The target is human SH3BGRL, a small adapter protein with a thioredoxin-like fold. Its site, approached here by an antibody Fv, combines helical surface with neighbouring loops.

Target sequence: VIRVYIASSSGSTAIKKKQQDVLGFLEANKIGFEEKDIAANEENRKWMRENVPENSRPATGYPLPPQIFNESQYRGDYDAFFEARENNAVYAFLGLTAPPGSKEAEVQAKQQA

Starting Fv: VH: EVQLVESGAEVKKPGSSVKVSCKASGGTFSNYAISWVRQAPGQGPEWMGWIIPILGIANYAPKFQGRVTITADDFAGTVYMELSSLRSEDTAMYYCARDEYWYSGMDVWGKGTTVTVSS VL: QSVLTQPPSVSAAPGQKVTISCSGSSSNIGNNYVSWYQQLPGTAPKLLIYDNNKRPSGIPDRFSGSKSGTSATLGITGLQTGDEANYYCGTWDSSLSAGVVFGGGTKLTVL

The two are predicted to dock like this:
């Protein structure tokens, strides 16, 4: 199960847009996911802090939402998601198999040929 | 190197309000938690509440719920604490403190500012 | 009346070791990270220990922290006269009145 850590009450327009971009993509592609709200739930904040790898944290402060996991395995932040989407590699980024006939499956088949 | 500077000492009458500011040298608070902690003479520290501006949350200790408001101005790099309905028991040193590690400790403290409530 | 209980005072001679205890509950120490603060007279508290047992940069390794169950301990070895201060434990309390709680403090005297 894909888990996306988000801050529902964020005052940052940039964070709200990044969160919506990730969640909107998952919904549009019928990828099952759970939202983990770090604004309303202190256990989610604690878990996210503990499970985002040190090398994926910002130079100062806490890692910013959205943060993307497959179960408990860290997948990346918004920048990683955006890059994966630009390269037609979002399913691989999420640790999922691309659907047969999808653009991602086609691109991967051409690269291996 | 981050330093926190609270606004100057204040003398207030019972029933009034006080608003104390906390400014970070050379930066903003956007992805840190900023707490307000007070300490009455001869007593230990007492957490009043915190704000995490980037997440859009502020939480207050139950003792101060309804009397305290903590806000932030990210452009100014300033956090404010307002305490209303002041009484003599509110006489204390007030500190702002930064928590870089979220829930694990307040690593940078201001020098504190005194609020005296007297009739 | 503090949620976290500390002894009101401890004392030892220079060069010796002391420990300062902090007793809480499952809603605070048991499930959350513990921090320790030193407060010298007339100064703001200073973080000594975070995440139960980690030292910020600049804190010498003669200060140590540990946690077991619902109790935490600050250890100070090689006591110096400059260590005379009040020491406070702090942690998050996850109960219905969630927030940061501090111990009542322990005054360390170095004789």

The site includes a charged helix (Glu42, Arg45, Lys46, Arg49, Glu50), a loop around Ser10, and a loop carrying Gly61, Tyr62, Leu64 and Pro65. Binder residues are marked VH or VL and numbered sequentially along each chain; unmarked residues are the target's. All structures and binding changes are computational predictions, not observations.

Problem 1. This round puts histidine in place of VH Ser35, phenylalanine in place of VH Ile52, lysine in place of VH Asn59, and aspartate in place of both VH Glu100 and VH Tyr103. The first two lack steady contacts; the others graze the helix or the Tyr62 loop. Is the variant predicted to bind less well than the start?

Solution. No, slightly better, and it becomes the running best. VH Phe52 packs against Tyr62, VH Lys59 forms a salt bridge with Glu42, and VH Asp100 hydrogen-bonds to the Gly61 backbone. Any of these could contribute.

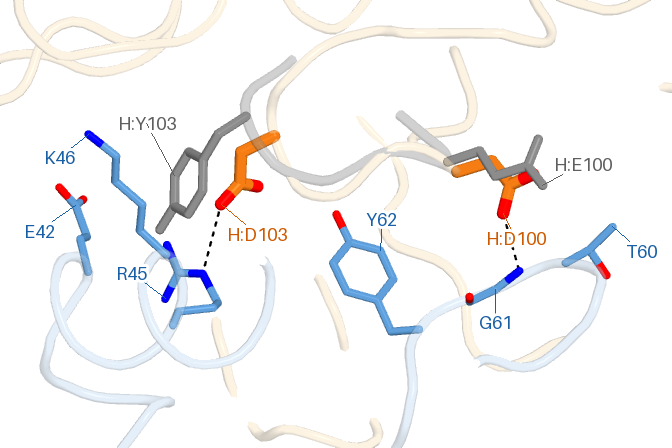
Aspartates in place of VH Glu100 and VH Tyr103 near Arg45, Gly61 and Tyr62, with old side chains gray, new ones orange and target residues blue. In every panel, a dashed line is a polar contact in that particular model; the text counts only contacts that most of the models share.

Problem 2. VL Ser97 makes no steady contact. Would you expect arginine in its place to destabilise the complex?

Solution. No, predicted stability is about the same, and the running best stands. The arginine also finds no partner.

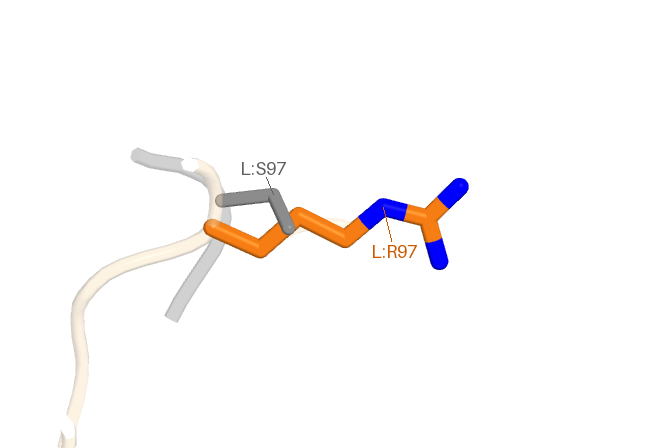
Arginine in place of VL Ser97, with the old binder laid onto the new pose.

Problem 3. Take arginine in place of VH Asn31, histidine in place of VL Asn32 and threonine in place of VL Ser94. The originals respectively rest against Leu64, brush Lys46 and brush Glu42. Is predicted binding better or worse?

Solution. Far worse, so none is kept. The binder cannot be placed reliably, leaving no contacts to explain why.

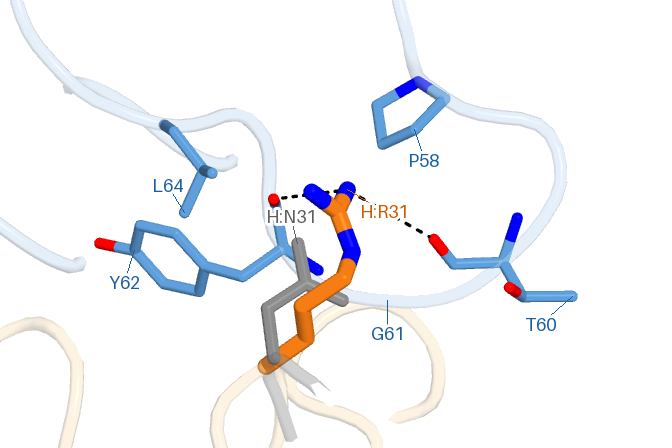
Arginine in place of VH Asn31, near Tyr62 and Leu64.

Problem 4. Consider phenylalanine in place of VH Gly27, which lacks contacts, valine in place of VH Ala33, which grazes Tyr62, and glutamate in place of VH Asp100, which bonds to Gly61. Do they weaken predicted binding?

Solution. No, it looks unaffected, and the running best stays. The longer VH Glu100 keeps the hydrogen bond and adds packing against Gly61, while the other two make no steady contact. Gains and losses may cancel.

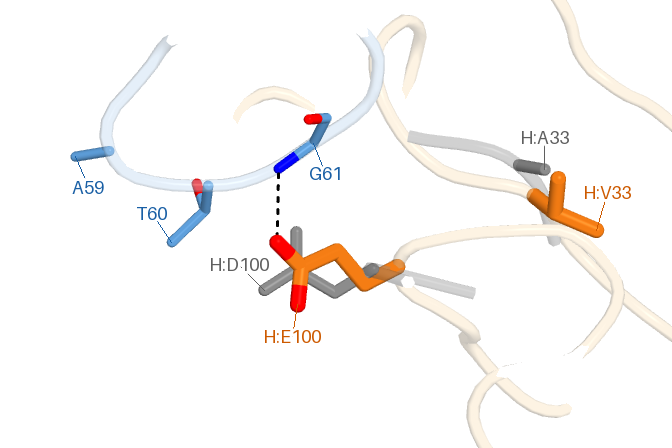
Glutamate in place of VH Asp100 and valine in place of VH Ala33, near Thr60 and Gly61.

Problem 5. Glutamate now goes in place of both VH Ser30, which lacks contacts, and VH Asp100, the partner of Gly61. What happens to predicted affinity?

Solution. It rises greatly, giving a new running best. VH Glu30 grazes Ser12, VH Glu100 packs and bonds with Gly61, and VH Tyr101 gains a hydrogen bond to Arg57, although the VH Lys59 salt bridge goes. Better seating of CDR-H3 is plausible, but neither substitution is isolated here.

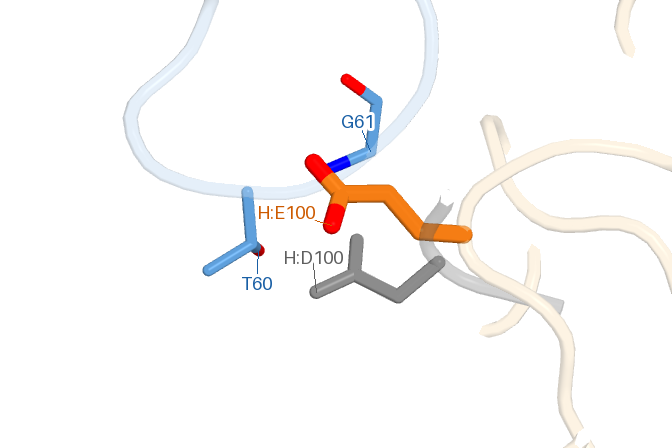
Glutamate in place of VH Asp100, beside Thr60 and Gly61.

Problem 6. Take serine in place of VH Glu30, which grazes Ser12, phenylalanine in place of VH Leu55, and glutamine in place of VL Asn32. The leucine lies against Ile38, Arg45 and Tyr62; the asparagine brushes Glu42 and Lys46. Is this variant predicted to bind less well?

Solution. Yes, far less well, and it is dropped. VH Phe55 contacts Ala7, Ile38, Tyr62 and Pro65, and VL Gln32 hydrogen-bonds to Lys46, while VL Ser94 loses its bond to Glu42. The rigid ring may fit poorly, though the other substitutions could be responsible.

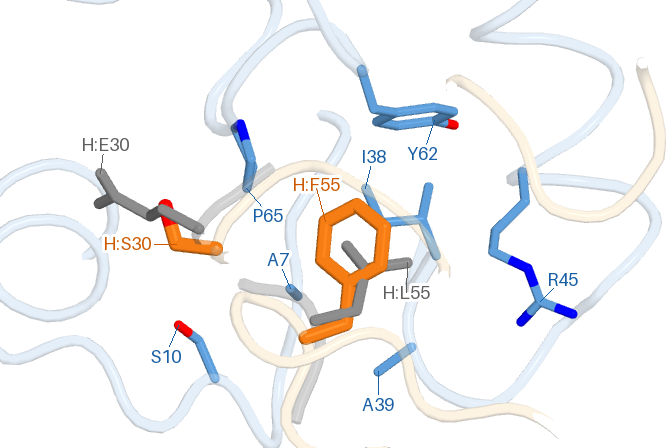
Phenylalanine in place of VH Leu55 and serine in place of VH Glu30, with Ile38, Tyr62 and Pro65.

Problem 7. VL Lys54 has no steady partner on the target. Would you expect arginine in its place to destabilise the complex?

Solution. Probably, according to the prediction, so the lysine stays. Arginine makes no steady contact either, and the contacts offer no explanation.

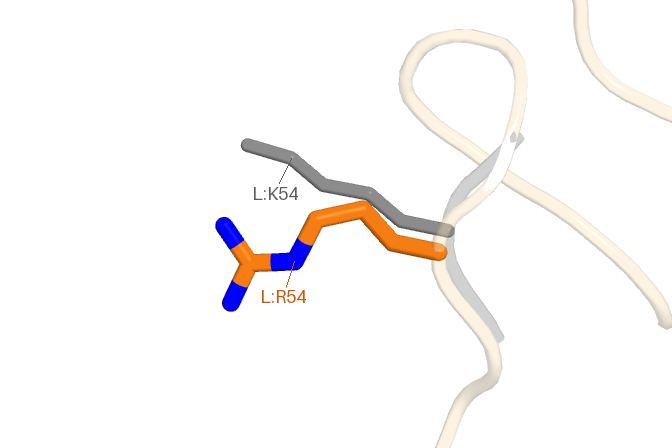
Arginine in place of VL Lys54.

Problem 8. This round puts serine in place of VH Glu30, beside Ser12, and glutamate in place of VL Asn32, which brushes Glu42 and Lys46. Is predicted binding better or worse than the running best?

Solution. Worse, and neither is kept. VL Glu32 forms a salt bridge with Lys46, but VL Ser94 again loses Glu42. Repulsion from Glu42, or the removal of VH Glu30, may outweigh the new pairing.

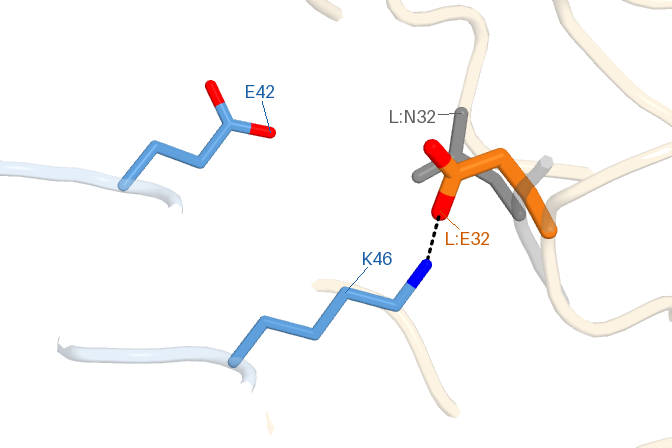
Glutamate in place of VL Asn32, with Glu42 and Lys46.

Problem 9. Take phenylalanine in place of VH Gly27 and proline in place of VH Thr28, both without contacts. Add arginine in place of VH Asn31, which hydrogen-bonds to the Thr60 and Tyr62 backbone, and threonine in place of VL Ser94, which bonds to Glu42. Does this weaken predicted binding?

Solution. No, it strengthens it, and all four join the running best. VH Arg31 lies against Leu64, while VL Thr94 only skims Glu42. With hydrogen bonds lost, the contacts explain little; proline might favour a useful CDR-H1 shape. The arginine and threonine also appeared in round 3, so context seems to matter.

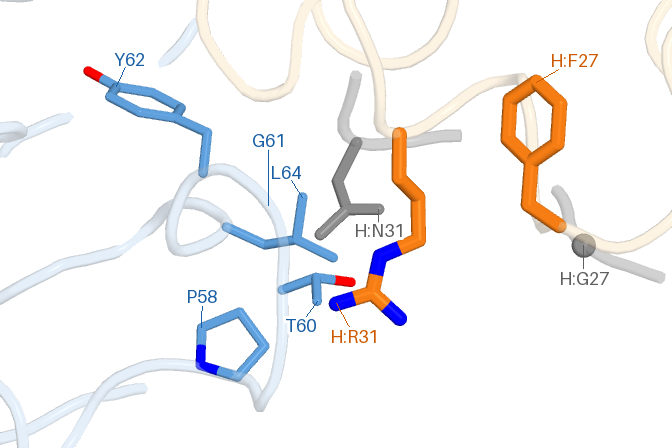
Arginine in place of VH Asn31 and phenylalanine in place of VH Gly27, with Thr60, Tyr62 and Leu64.

Problem 10. Glutamate goes in place of both VH Ile57 and VH Trp102, and arginine in place of VH Asp103. The isoleucine contacts Ala39 and Arg45, the tryptophan spans Arg45, Lys46, Arg49 and Tyr62, and the aspartate pairs with Arg49. What happens to predicted affinity?

Solution. It falls sharply, and the variant is discarded. No reliable pose emerges. Likely causes are lost nonpolar packing and a positive charge facing Arg49.

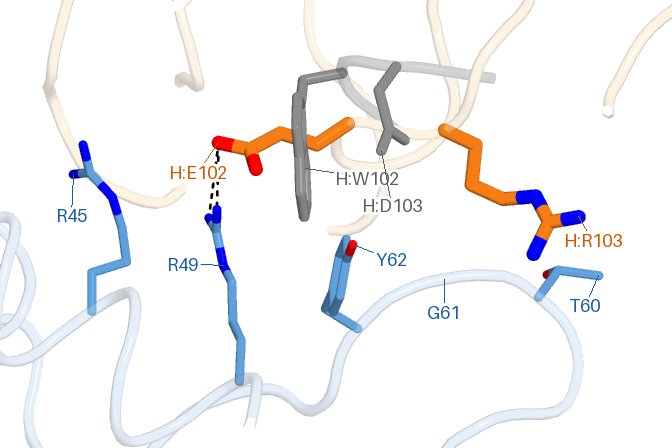
Glutamate in place of VH Trp102 and arginine in place of VH Asp103 near Arg45, Arg49 and Tyr62, with the old binder laid onto the new pose.

Problem 11. Take threonine in place of VH Pro28 and serine in place of VH Glu30, both currently without contacts, plus phenylalanine in place of VH Ile54, which nestles against Ser12, Ile15 and Leu64. Is the variant predicted to bind less well?

Solution. Yes, much less well, so the running best stands. VH Phe54 reaches Tyr62 and Pro65, and VH Leu55 loses both, suggesting that the ring displaces its neighbour.

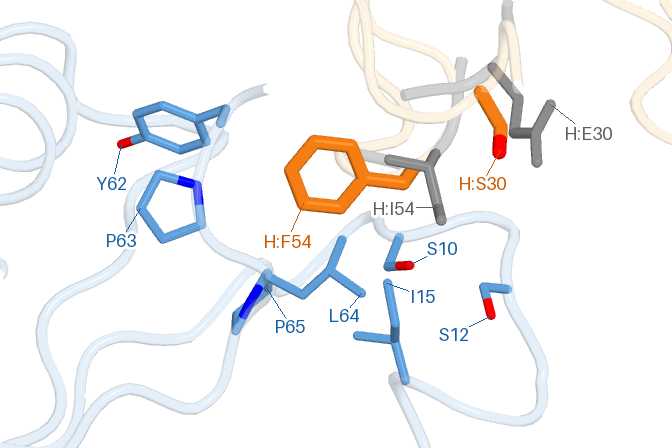
Phenylalanine in place of VH Ile54 and serine in place of VH Glu30, with Ile15, Tyr62, Leu64 and Pro65.

Problem 12. Again take threonine in place of VH Pro28 and serine in place of VH Glu30, now with histidine in place of VL Asn32, which grazes Lys46. Would you expect a less stable complex?

Solution. No, modelled stability holds, and the running best is unchanged. The histidine likewise grazes Lys46. Since the two shared substitutions are tolerated here, VH Phe54 probably caused the loss in round 11.

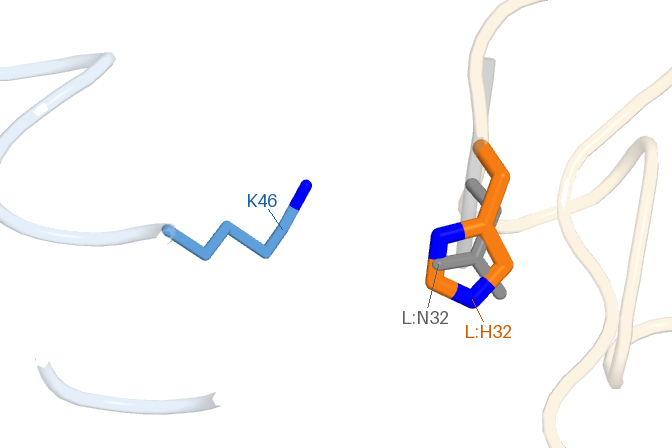
Histidine in place of VL Asn32, beside Lys46.

Problem 13. VH Ser104 lightly touches Arg49. Does glutamate in its place leave predicted binding better or worse?

Solution. Far worse, so serine stays. The glutamate forms no salt bridge with Arg49, while VH Arg31 loses its Leu64 packing, VH Tyr32 its Thr60 bond and VH Leu55 its Ser9 bond. The larger, charged side chain may shift how the loops sit.

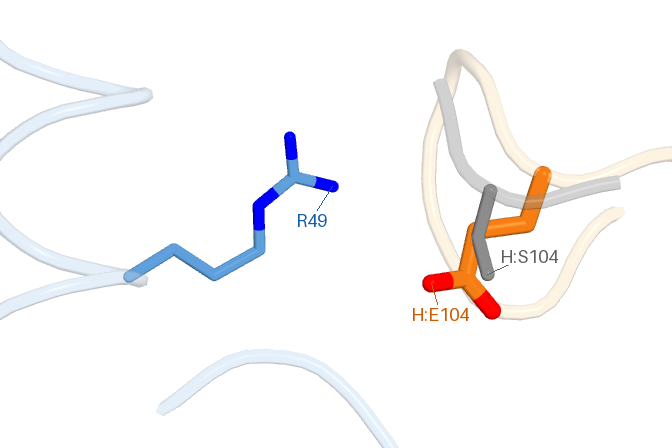
Glutamate in place of VH Ser104, near Arg49.

Problem 14. VH Glu30 has no steady contact in the running best. Does serine in its place, alone, weaken predicted binding?

Solution. No, binding looks unaffected, and the running best is retained. Serine makes no steady contact either. The glutamate seems dispensable here, hinting that VH Glu100 mattered in round 5, although round 4 showed no gain with it.

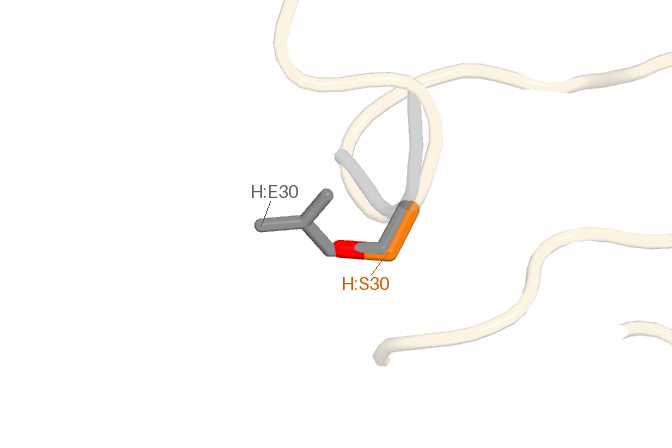
Serine in place of VH Glu30.

The overall best comes from round 9 and is predicted to bind far better than the start: VH: EVQLVESGAEVKKPGSSVKVSCKASGFPFERYAIHWVRQAPGQGPEWMGWIFPILGIAKYAPKFQGRVTITADDFAGTVYMELSSLRSEDTAMYYCARDEYWDSGMDVWGKGTTVTVSS VL: QSVLTQPPSVSAAPGQKVTISCSGSSSNIGNNYVSWYQQLPGTAPKLLIYDNNKRPSGIPDRFSGSKSGTSATLGITGLQTGDEANYYCGTWDTSLSAGVVFGGGTKLTVL

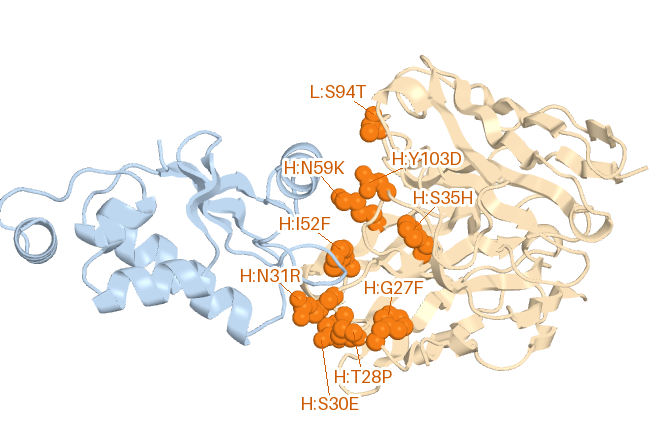
The final complex, with the target pale blue, the binder pale orange and side chains that differ from the start as orange spheres.

The predictions favour aliphatic side chains at VH 54, 55 and 57 against Ile15, Ile38, Ala39, Leu64 and Pro65, with aromatic VH Phe52, VH Tyr101 and VH Trp102 around Tyr62. VH Glu100 meets the Gly61 backbone, acidic VH Asp103 and VL Asp51 pair with Arg49, and VL Tyr33 and VL Trp92 hydrogen-bond to Glu50 and Glu42 respectively.

They disfavour glutamate in place of the small VH Ser104. On the evidence of combined substitutions, they also disfavour phenylalanine at VH 54 or 55, and acids at VH 57 and 102 together with arginine at VH 103. Preserving the close fit appears to count for more than adding a salt bridge at the edge.